# A nanobody against ribosomal silencing factor RsfS

The target was RsfS from Gammaproteobacteria, a protein that keeps the ribosomal subunits from joining. Its site combined helices, strands and loops, with aromatic and aliphatic side chains alongside acidic ones.

Target sequence: MNSYLRTANNPASHVIETLNDLKAQDVRTLDVSQQSSFTDFMVISTGSSTRHVSAIVDAIVLSAKHRGARVLGVEGQKAAEWVLIDLGDVVVHVMQRTAREFYDLERLWGMGANQQQAV

Starting nanobody (VHH): QVQLVESGGGLVQAGGSLRLSCGASGTTSSIDIMGWYRQASGKQRELVASIIRNGLTYYADSVKGRFTISRDNAKNTVYLQMNSLKPEDTAVYYCKAQGSSGGSHFEYWGQGTQVTVSS

Predicted complex (target, then binder):
């Protein structure tokens, strides 16, 4: 019996795998296709420090390029407090804990729909 | 210090349109999220629409398809185009901006602008 059908077949699965490999904390995937015309999925995760956030971001970007995926934009790298990576159908947020709690993107984009559980 | 000034409110008949604008003035390193909230008499303030610095948008279910949020990054100005207005849209509409500077997070609210939709 499948207990978590959303894991390996999630459209953002390569991003989630990279996040897990880099020990990102509290990985959450939200289906925002009903709330946004910009993207289909948001993947939200936490890095423990500026250096950890930067390492995660570098790994996501390199993995995407290696797979031939387009990286449409990366914003917030200098401060590495909240880095936003636009992959088109998936937008990835890599945030330090304080930024994640302050902006509370999960509340903002999760209010009208069921959230996907991260692997 | 950031100041938010809303404009564009007023009285309109049901089925009509209004365009709200909110300009941010003052010194800030980054405004990451701008949004519109509304508060009808006797009710809690509710999120209407929100936009992140990369263009990612959110809409409350009650306004999706009728309202459009947009942002002019050069002017730090957010707009709310409100079409097909209903009496239920009557409220004070508030602009909110969230951001960070030097590792500190800030949140500012405008003074509000009244929107009244008559049947």
């Amino acid at each position: 019996m499948n207990s978590y059908l959303r894991t390996a077949n999630n459209p953002a699965s390569h991003v989630i795998e990279t996040l897990n490999d880099l020990k990102a904390q509290d990985v959450r995937t939200l289906d925002v296709s009903q709330q946004s015309s910009f993207t289909d999925f948001m993947v939200i995760s936490t890095g423990s420090s500026t250096r950890h956030v930067s390492a995660i971001v570098d790994a996501i970007v390199l993995s995407a390029k290696h797979r031939g995926a387009r990286v449409l934009g990366v914003e917030g790298q200098k401060a590495a407090e909240w880095v936003l990576i636009d992959l088109g159908d998936v937008v990835v947020h890599v945030m330090q804990r304080t930024a994640r709690e302050f902006y509370d993107l999960e509340r903002l984009w999760g209010m009208g729909a069921n959230q996907q559980q991260a692997v | 210090q950031v100041q938010l000034v809303e404009s564009g409110g007023g009285l309109v008949q049901a089925g009509g349109s209004l365009r709200l604008s909110c300009g941010a003035s003052g010194t800030t390193s980054s405004i990451d999220i701008m949004g519109w909230y509304r508060q009808a008499s006797g009710k809690q303030r509710e999120l209407v629409a929100s936009i992140i610095r990369n263009g990612l948008t959110y809409y409350a279910d009650s306004v999706k398809g009728r309202f459009t949020i947009s942002r002019d990054n050069a002017k730090n100005t957010v707009y709310l185009q409100m079409n097909s207005l209903k009496p239920e849209d009557t409220a004070v509409y508030y602009c909110k901006a969230q951001g960070s500077s030097g590792g500190s997070h800030f949140e500012y609210w405008g003074q509000g602008t009244q929107v009244t939709v008559s049947s």

Numbering ran sequentially along each chain, without an antibody scheme. Initially, the binder's CDR1 lay against target W82 and Y103, CDR2 reached from E75 across F38 to W109, and CDR3 met E81, F102 and Y103. All structures and binding outcomes here were computed, and none was measured.

## CDR3 and CDR1 around target Y103

The first candidate changed G to D at position 99, and the predicted verdict was an impaired binder. This CDR3 glycine had hydrogen-bonded through its backbone to target Y103. With aspartate, the binder could not be placed reliably, and the starting sequence remained the working design.

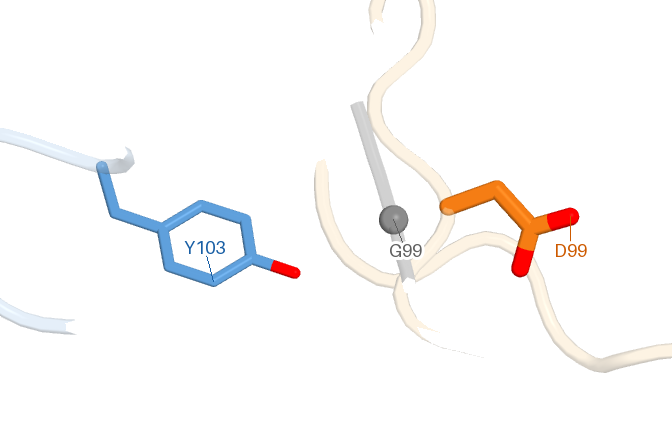
G to D at position 99, overlaid on the earlier pose near target Y103, with the old side chain gray, the new one orange and the target blue. Only one of the repeated predictions is pictured each time, with dashes for its possible hydrogen bonds; the text goes by what most predictions agree on, which may be fewer bonds.

With G to V at position 99, the binder was predicted to grip the target worse. Again no dependable pose emerged. Since charged and nonpolar replacements both fared badly, room beside target Y103 may have been limited.

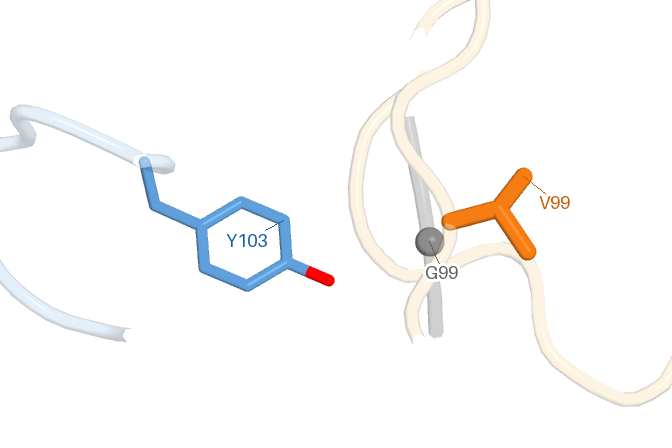
G to V at position 99, beside target Y103.

Once D to N at position 32 was introduced, the binder became far tighter in prediction. Both side chains packed against target W82 and Y103 and hydrogen-bonded to Y103, but new bonds appeared from binder S100 to target Y103 and binder H105 to target T98. A neutral amide plausibly cost less to bury among aromatic rings than a carboxylate. This became the working design.

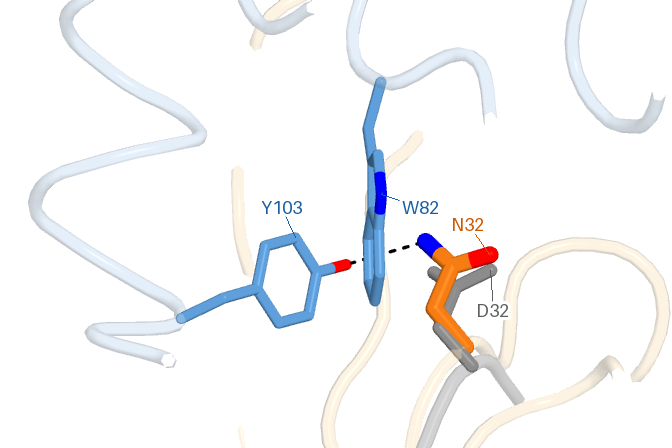
D to N at position 32, with target W82 and Y103.

## CDR2 on the target's strands

The candidate with G to L at position 55 was expected to bind more avidly than the working design. Glycine had only grazed target F38, whereas leucine rested against L84, probably adding hydrophobic burial. Binder R53 gained packing with target E75, while binder I52 and N54 lost theirs with W109 and L84, respectively. The change was kept.

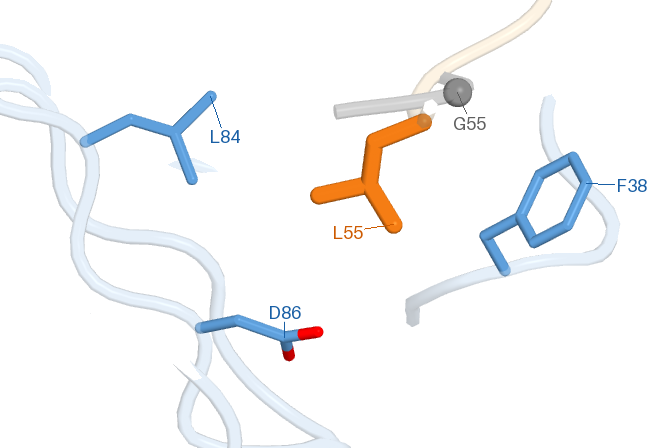
G to L at position 55, with target F38, L84 and D86.

For R to L at position 53, the computed verdict was a greatly impaired binder. Arginine had lain against target E75 and W82 and hydrogen-bonded to the W82 backbone. Leucine touched W82 and L84 but could not supply that bond, and binder S100 also lost its bonds to target Y103.

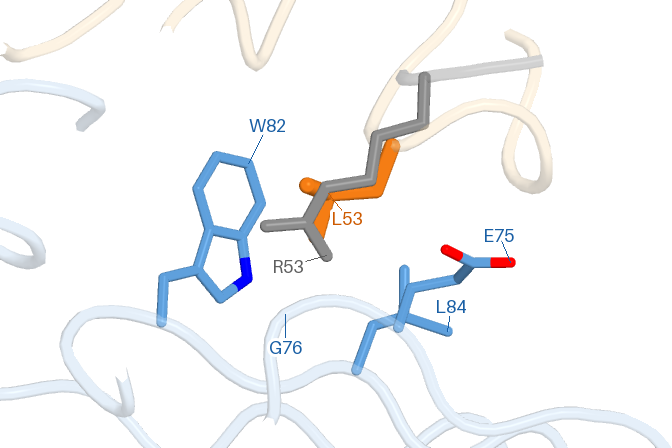
R to L at position 53, with target E75, W82 and L84.

## The target's helical face

With Q to T at position 98 and G to S at position 102, the modelled grip worsened. Glutamine had spanned target F102 and Y103, while the shorter threonine reached only F102. Binder position 102 went from brushing target E81 to having no lasting contact. Lost reach was a plausible cause, though neither change was tried alone.

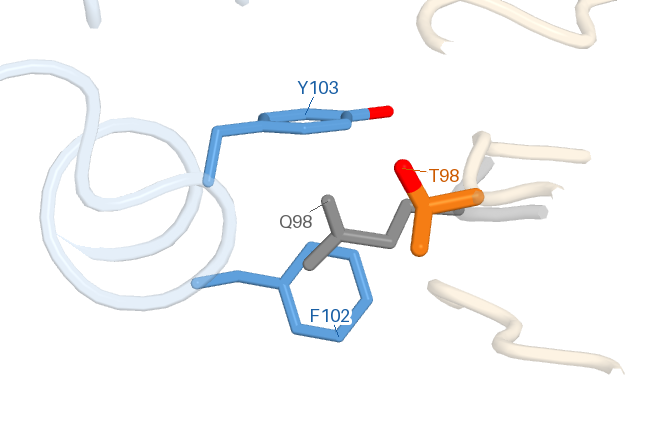
Q to T at position 98, with target F102 and Y103.

Once Y to Q at position 58 and G to A at position 99 were introduced, predicted binding tightened. Tyrosine had packed against target L108 and W109 and bonded to the G112 backbone; glutamine stayed against W109 and bonded to the L108 backbone. Alanine preserved the backbone bond to target Y103. Binder L56 also gained contact with target W109, and binder H105 a bond to the backbone of target A99. Credit could not be divided, and both changes entered the working design.

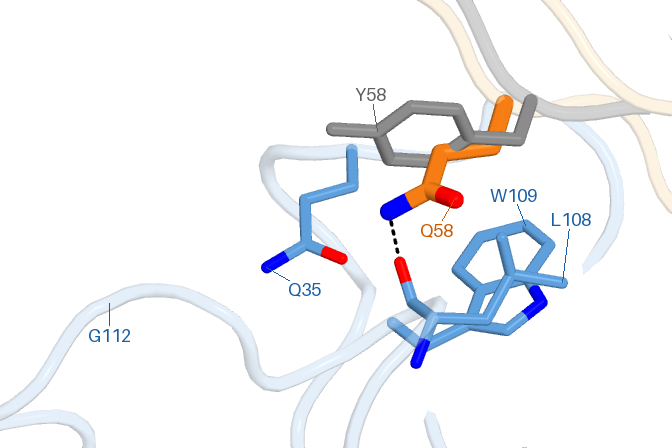
Y to Q at position 58, with target L108, W109 and G112.

## Around target F38 and W82

The candidate with L to P at position 55 was expected to bind far less avidly. Leucine had covered target F38 and L84, but proline met only F38. Binder R53 left target W82 for a salt bridge with D86, and binder Q58 lost its bond to target L108, suggesting that proline's constrained backbone reshaped CDR2.

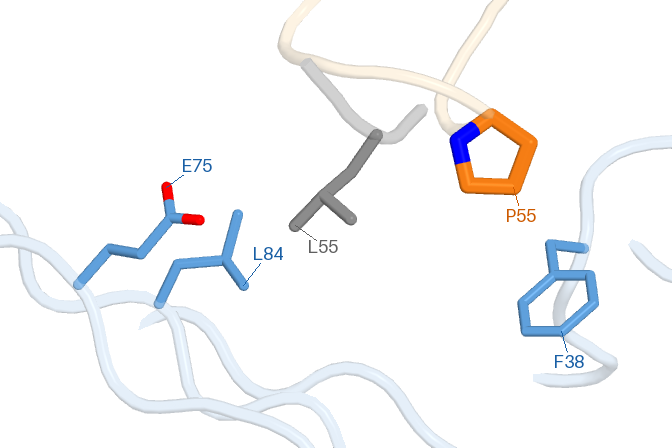
L to P at position 55, with target F38, E75 and L84.

For N to F at position 32, the prediction was a severely impaired binder. Asparagine had fitted against target W82 and Y103, bonding to the latter. Phenylalanine gave no trustworthy pose, perhaps because its ring was too bulky and offered no equivalent bond.

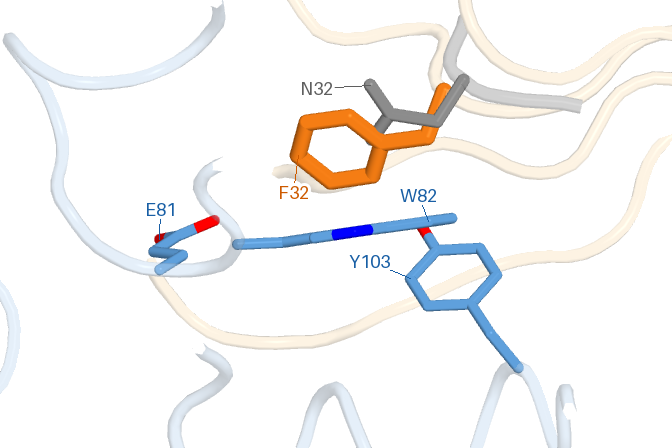
N to F at position 32, with target E81, W82 and Y103.

With L to K at position 56 and Q to P at position 98, the computed grip was far worse. Leucine had nestled against target F38, V91 and W109, and glutamine against F102 and Y103. No reliable pose remained. Either charge in a hydrophobic patch or a constrained CDR3 backbone could have been responsible.

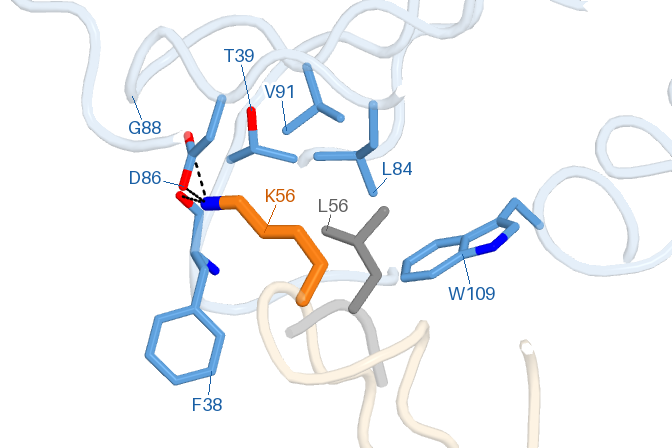
L to K at position 56, with target F38, V91 and W109.

Once I to L at position 52 and L to V at position 55 were made, predicted binding became much weaker. Position 52 kept target W82 but exchanged W109 for L105. The shorter valine only skimmed target F38 and L84, and binder A99 lost its bond to target Y103. Shape seemed to matter even among hydrophobic residues, although the changes were not separated.

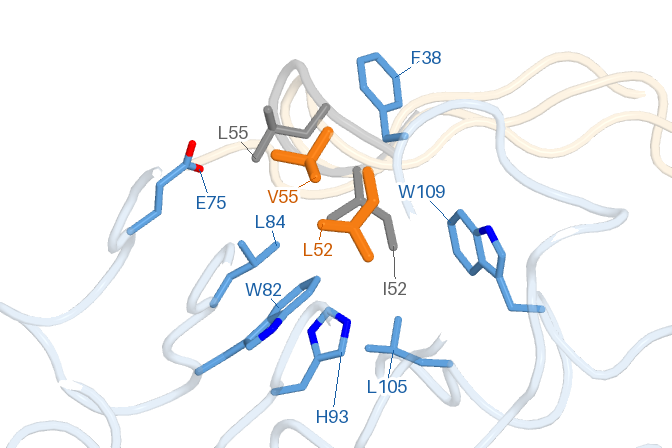
I to L at position 52 and L to V at position 55, with target F38, W82, L84, L105 and W109.

The candidate with S to H at position 50 and L to R at position 56 was expected to bind much less avidly. Histidine packed against target L108, which the framework serine had scarcely reached. Arginine kept target V91, formed a salt bridge with D86 and bonded to the F38 backbone, but gave up leucine's packing with F38 and W109. Binder A99 and H105 also lost hydrogen bonds to the target, losses that the new contacts apparently did not repay.

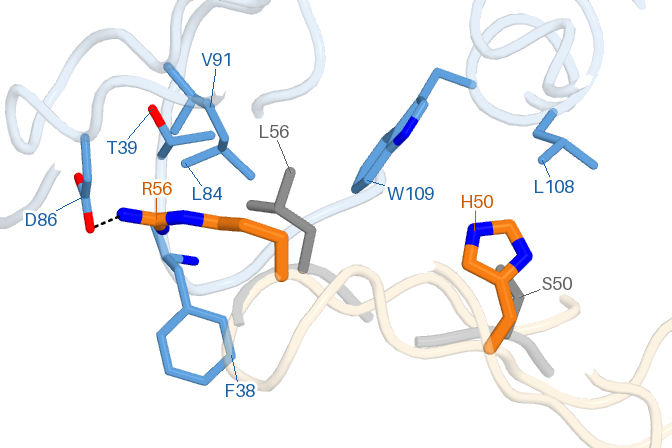
S to H at position 50 and L to R at position 56, with target F38, D86, V91 and L108.

For R to I at position 53, the modelled verdict was a greatly impaired binder. Isoleucine retained target E75 but lost both the packing and the backbone bond at W82. Together with the leucine result, this suggested a need for arginine's reach and hydrogen-bonding tip.

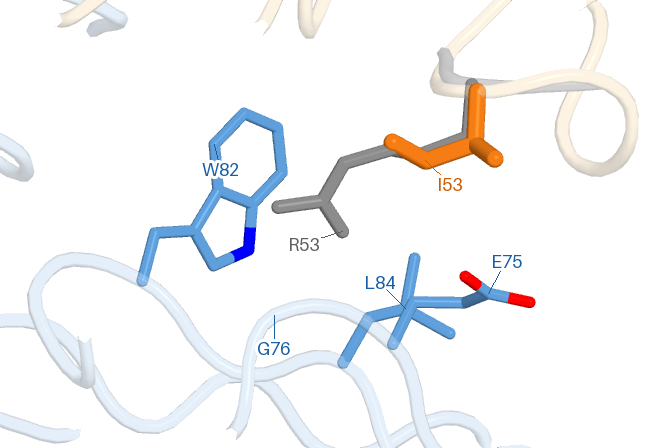
R to I at position 53, with target E75, W82 and L84.

## Target E81, Y103 and L108

With S to N at position 100, the binder was predicted to grip far worse. Serine had bonded to target Y103 through both backbone and side chain; asparagine bonded to E81 instead. Backbone bonds from binder A99 to target Y103 and binder G103 to target E81 also disappeared, as though the larger residue had displaced CDR3.

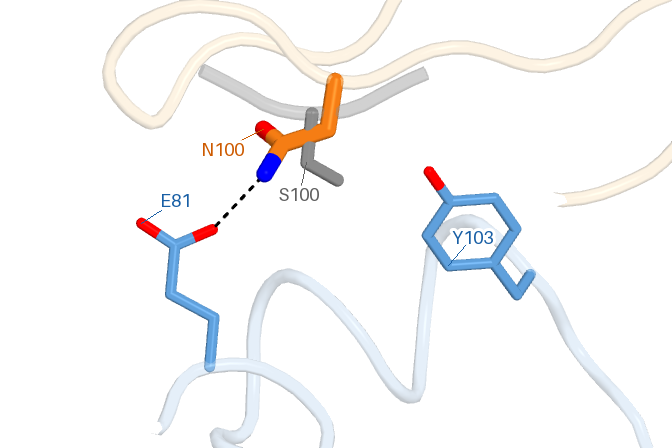
S to N at position 100, with target E81 and Y103.

Once Q to I at position 58 and G to K at position 102 were introduced, computed binding was neither tighter nor weaker. Isoleucine kept target W109 and replaced the bond to L108 with packing, possibly an even trade. Lysine, like glycine, only brushed target E81, and binder L47 gained contact with target M111. The working design stayed unchanged.

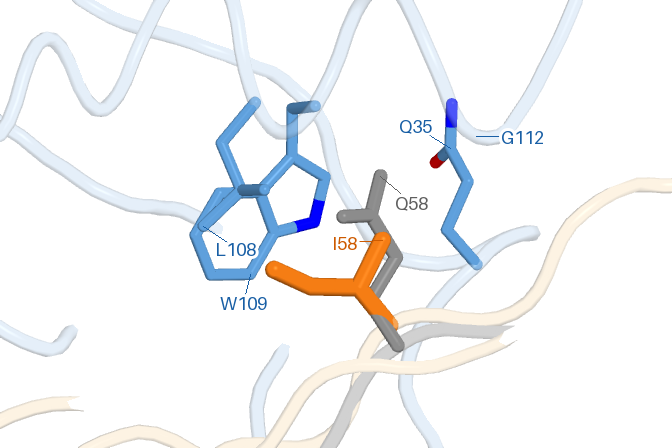
Q to I at position 58, with target L108 and W109.

The candidate with S to Y at position 100 was expected to bind less avidly. Tyrosine leaned on target E81 and gave up serine's bonds to Y103. Binder H105 moved its hydrogen bond from target T98 to Y103, while binder A99 and G103 lost their backbone bonds. As with asparagine, extra size appeared to disturb the loop.

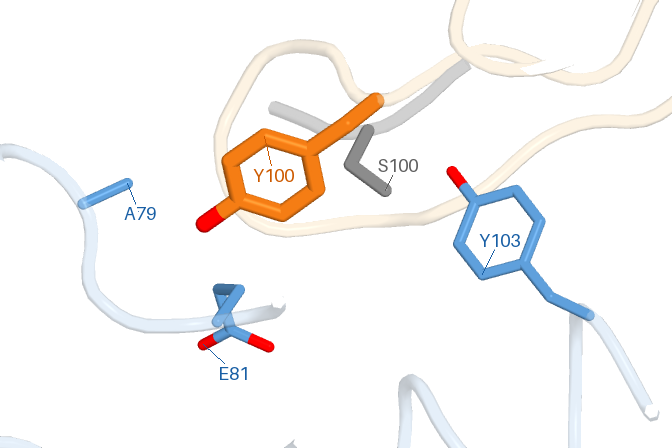
S to Y at position 100, with target A79, E81 and Y103.

For N to D at position 32 with F to I at position 106, the predicted verdict was a strongly impaired binder. Local contacts did not explain it: aspartate kept those with target W82 and Y103, and position 106 still hardly met target F102. Binder A99, G103 and H105 lost hydrogen bonds, however. The result fitted the earlier preference for asparagine, without excluding an effect of isoleucine.

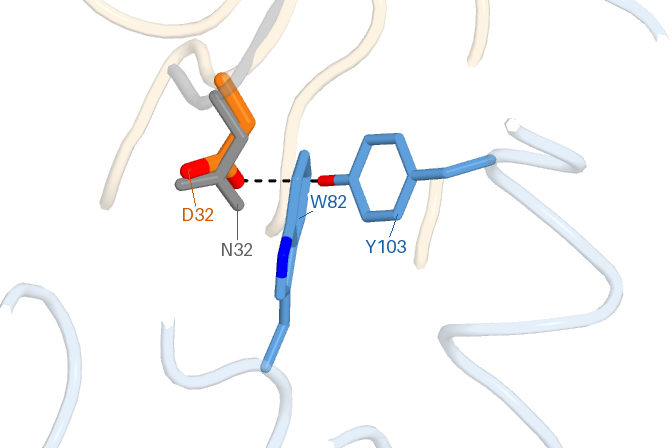
N to D at position 32, with target W82 and Y103.

With N to L at position 32, the modelled grip was much worse. Leucine still lay against target W82 and Y103 but lacked the hydrogen bond to Y103, and binder R53 lost its packing with W82. Being neutral and similar in size was apparently not enough.

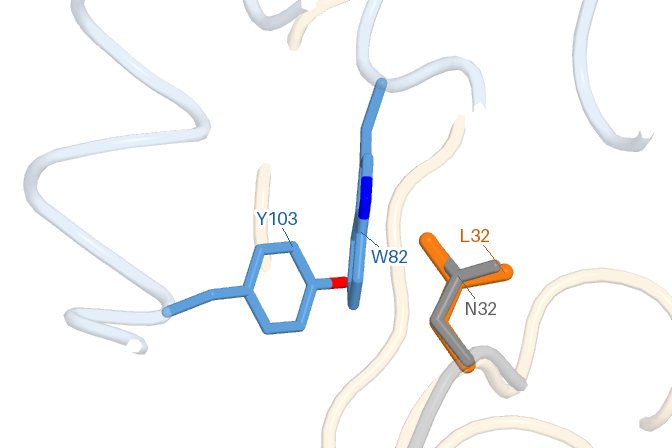
N to L at position 32, with target W82 and Y103.

Once S to K at position 50 and G to Y at position 102 were introduced, predicted binding weakened. Lysine made fuller contact with target L108 than serine had, while tyrosine, like glycine, only grazed target E81. These contacts did not account for the decline.

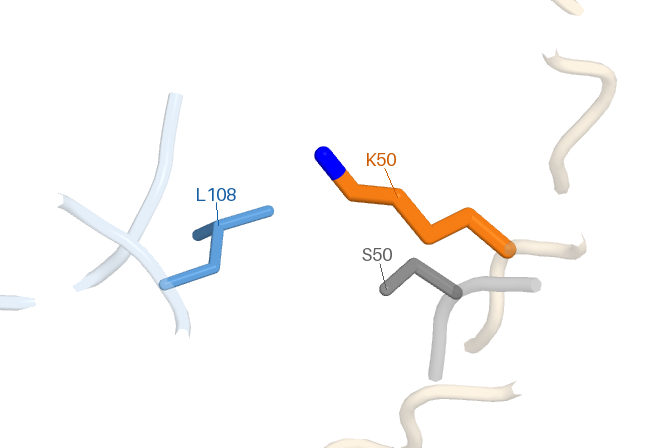
S to K at position 50, beside target L108.

## The whole interface

The best design carried D to N at position 32, G to L at position 55, Y to Q at position 58 and G to A at position 99. It was predicted to bind far better than the start, with a confidently modelled interface.

Final sequence: QVQLVESGGGLVQAGGSLRLSCGASGTTSSINIMGWYRQASGKQRELVASIIRNLLTQYADSVKGRFTISRDNAKNTVYLQMNSLKPEDTAVYYCKAQASSGGSHFEYWGQGTQVTVSS

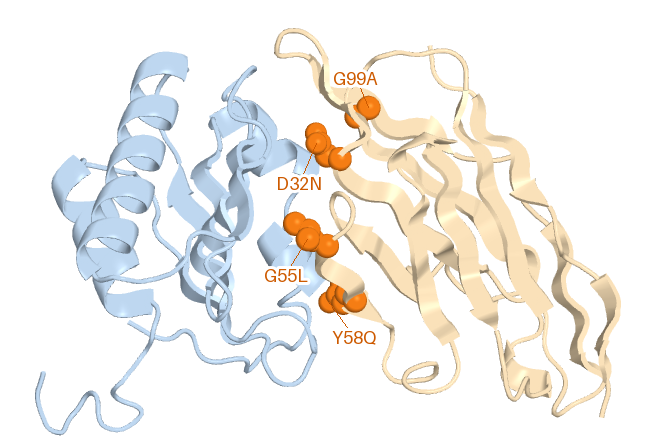
The final complex, with the target pale blue, the binder pale orange and side chains that differ from the start as orange spheres.

Around target W82 and Y103, the predictions favored packing combined with well-placed hydrogen bonds. Binder position 32 did best with asparagine, neutral yet polar, ahead of acidic or hydrophobic residues. Position 53 favored arginine, whose bond to the W82 backbone neither leucine nor isoleucine could replace. In CDR3, small residues preserved the bonds to target Y103: glycine or alanine at 99 and serine at 100. Binder I33, Q98 and H105 supplied further packing against the target's aromatic rings.

Across target F38, L84, V91 and W109, the predictions favored aliphatic side chains: leucine at binder position 55 and, on the evidence of paired changes, isoleucine at 52 and leucine at 56. Position 58 appeared to accept glutamine or isoleucine. The models argued against proline at 55 and larger residues at 99 or 100. Less certainly, because these changes came in pairs, they also disfavored positive charge at 56, bulk at 50, and threonine or proline at 98.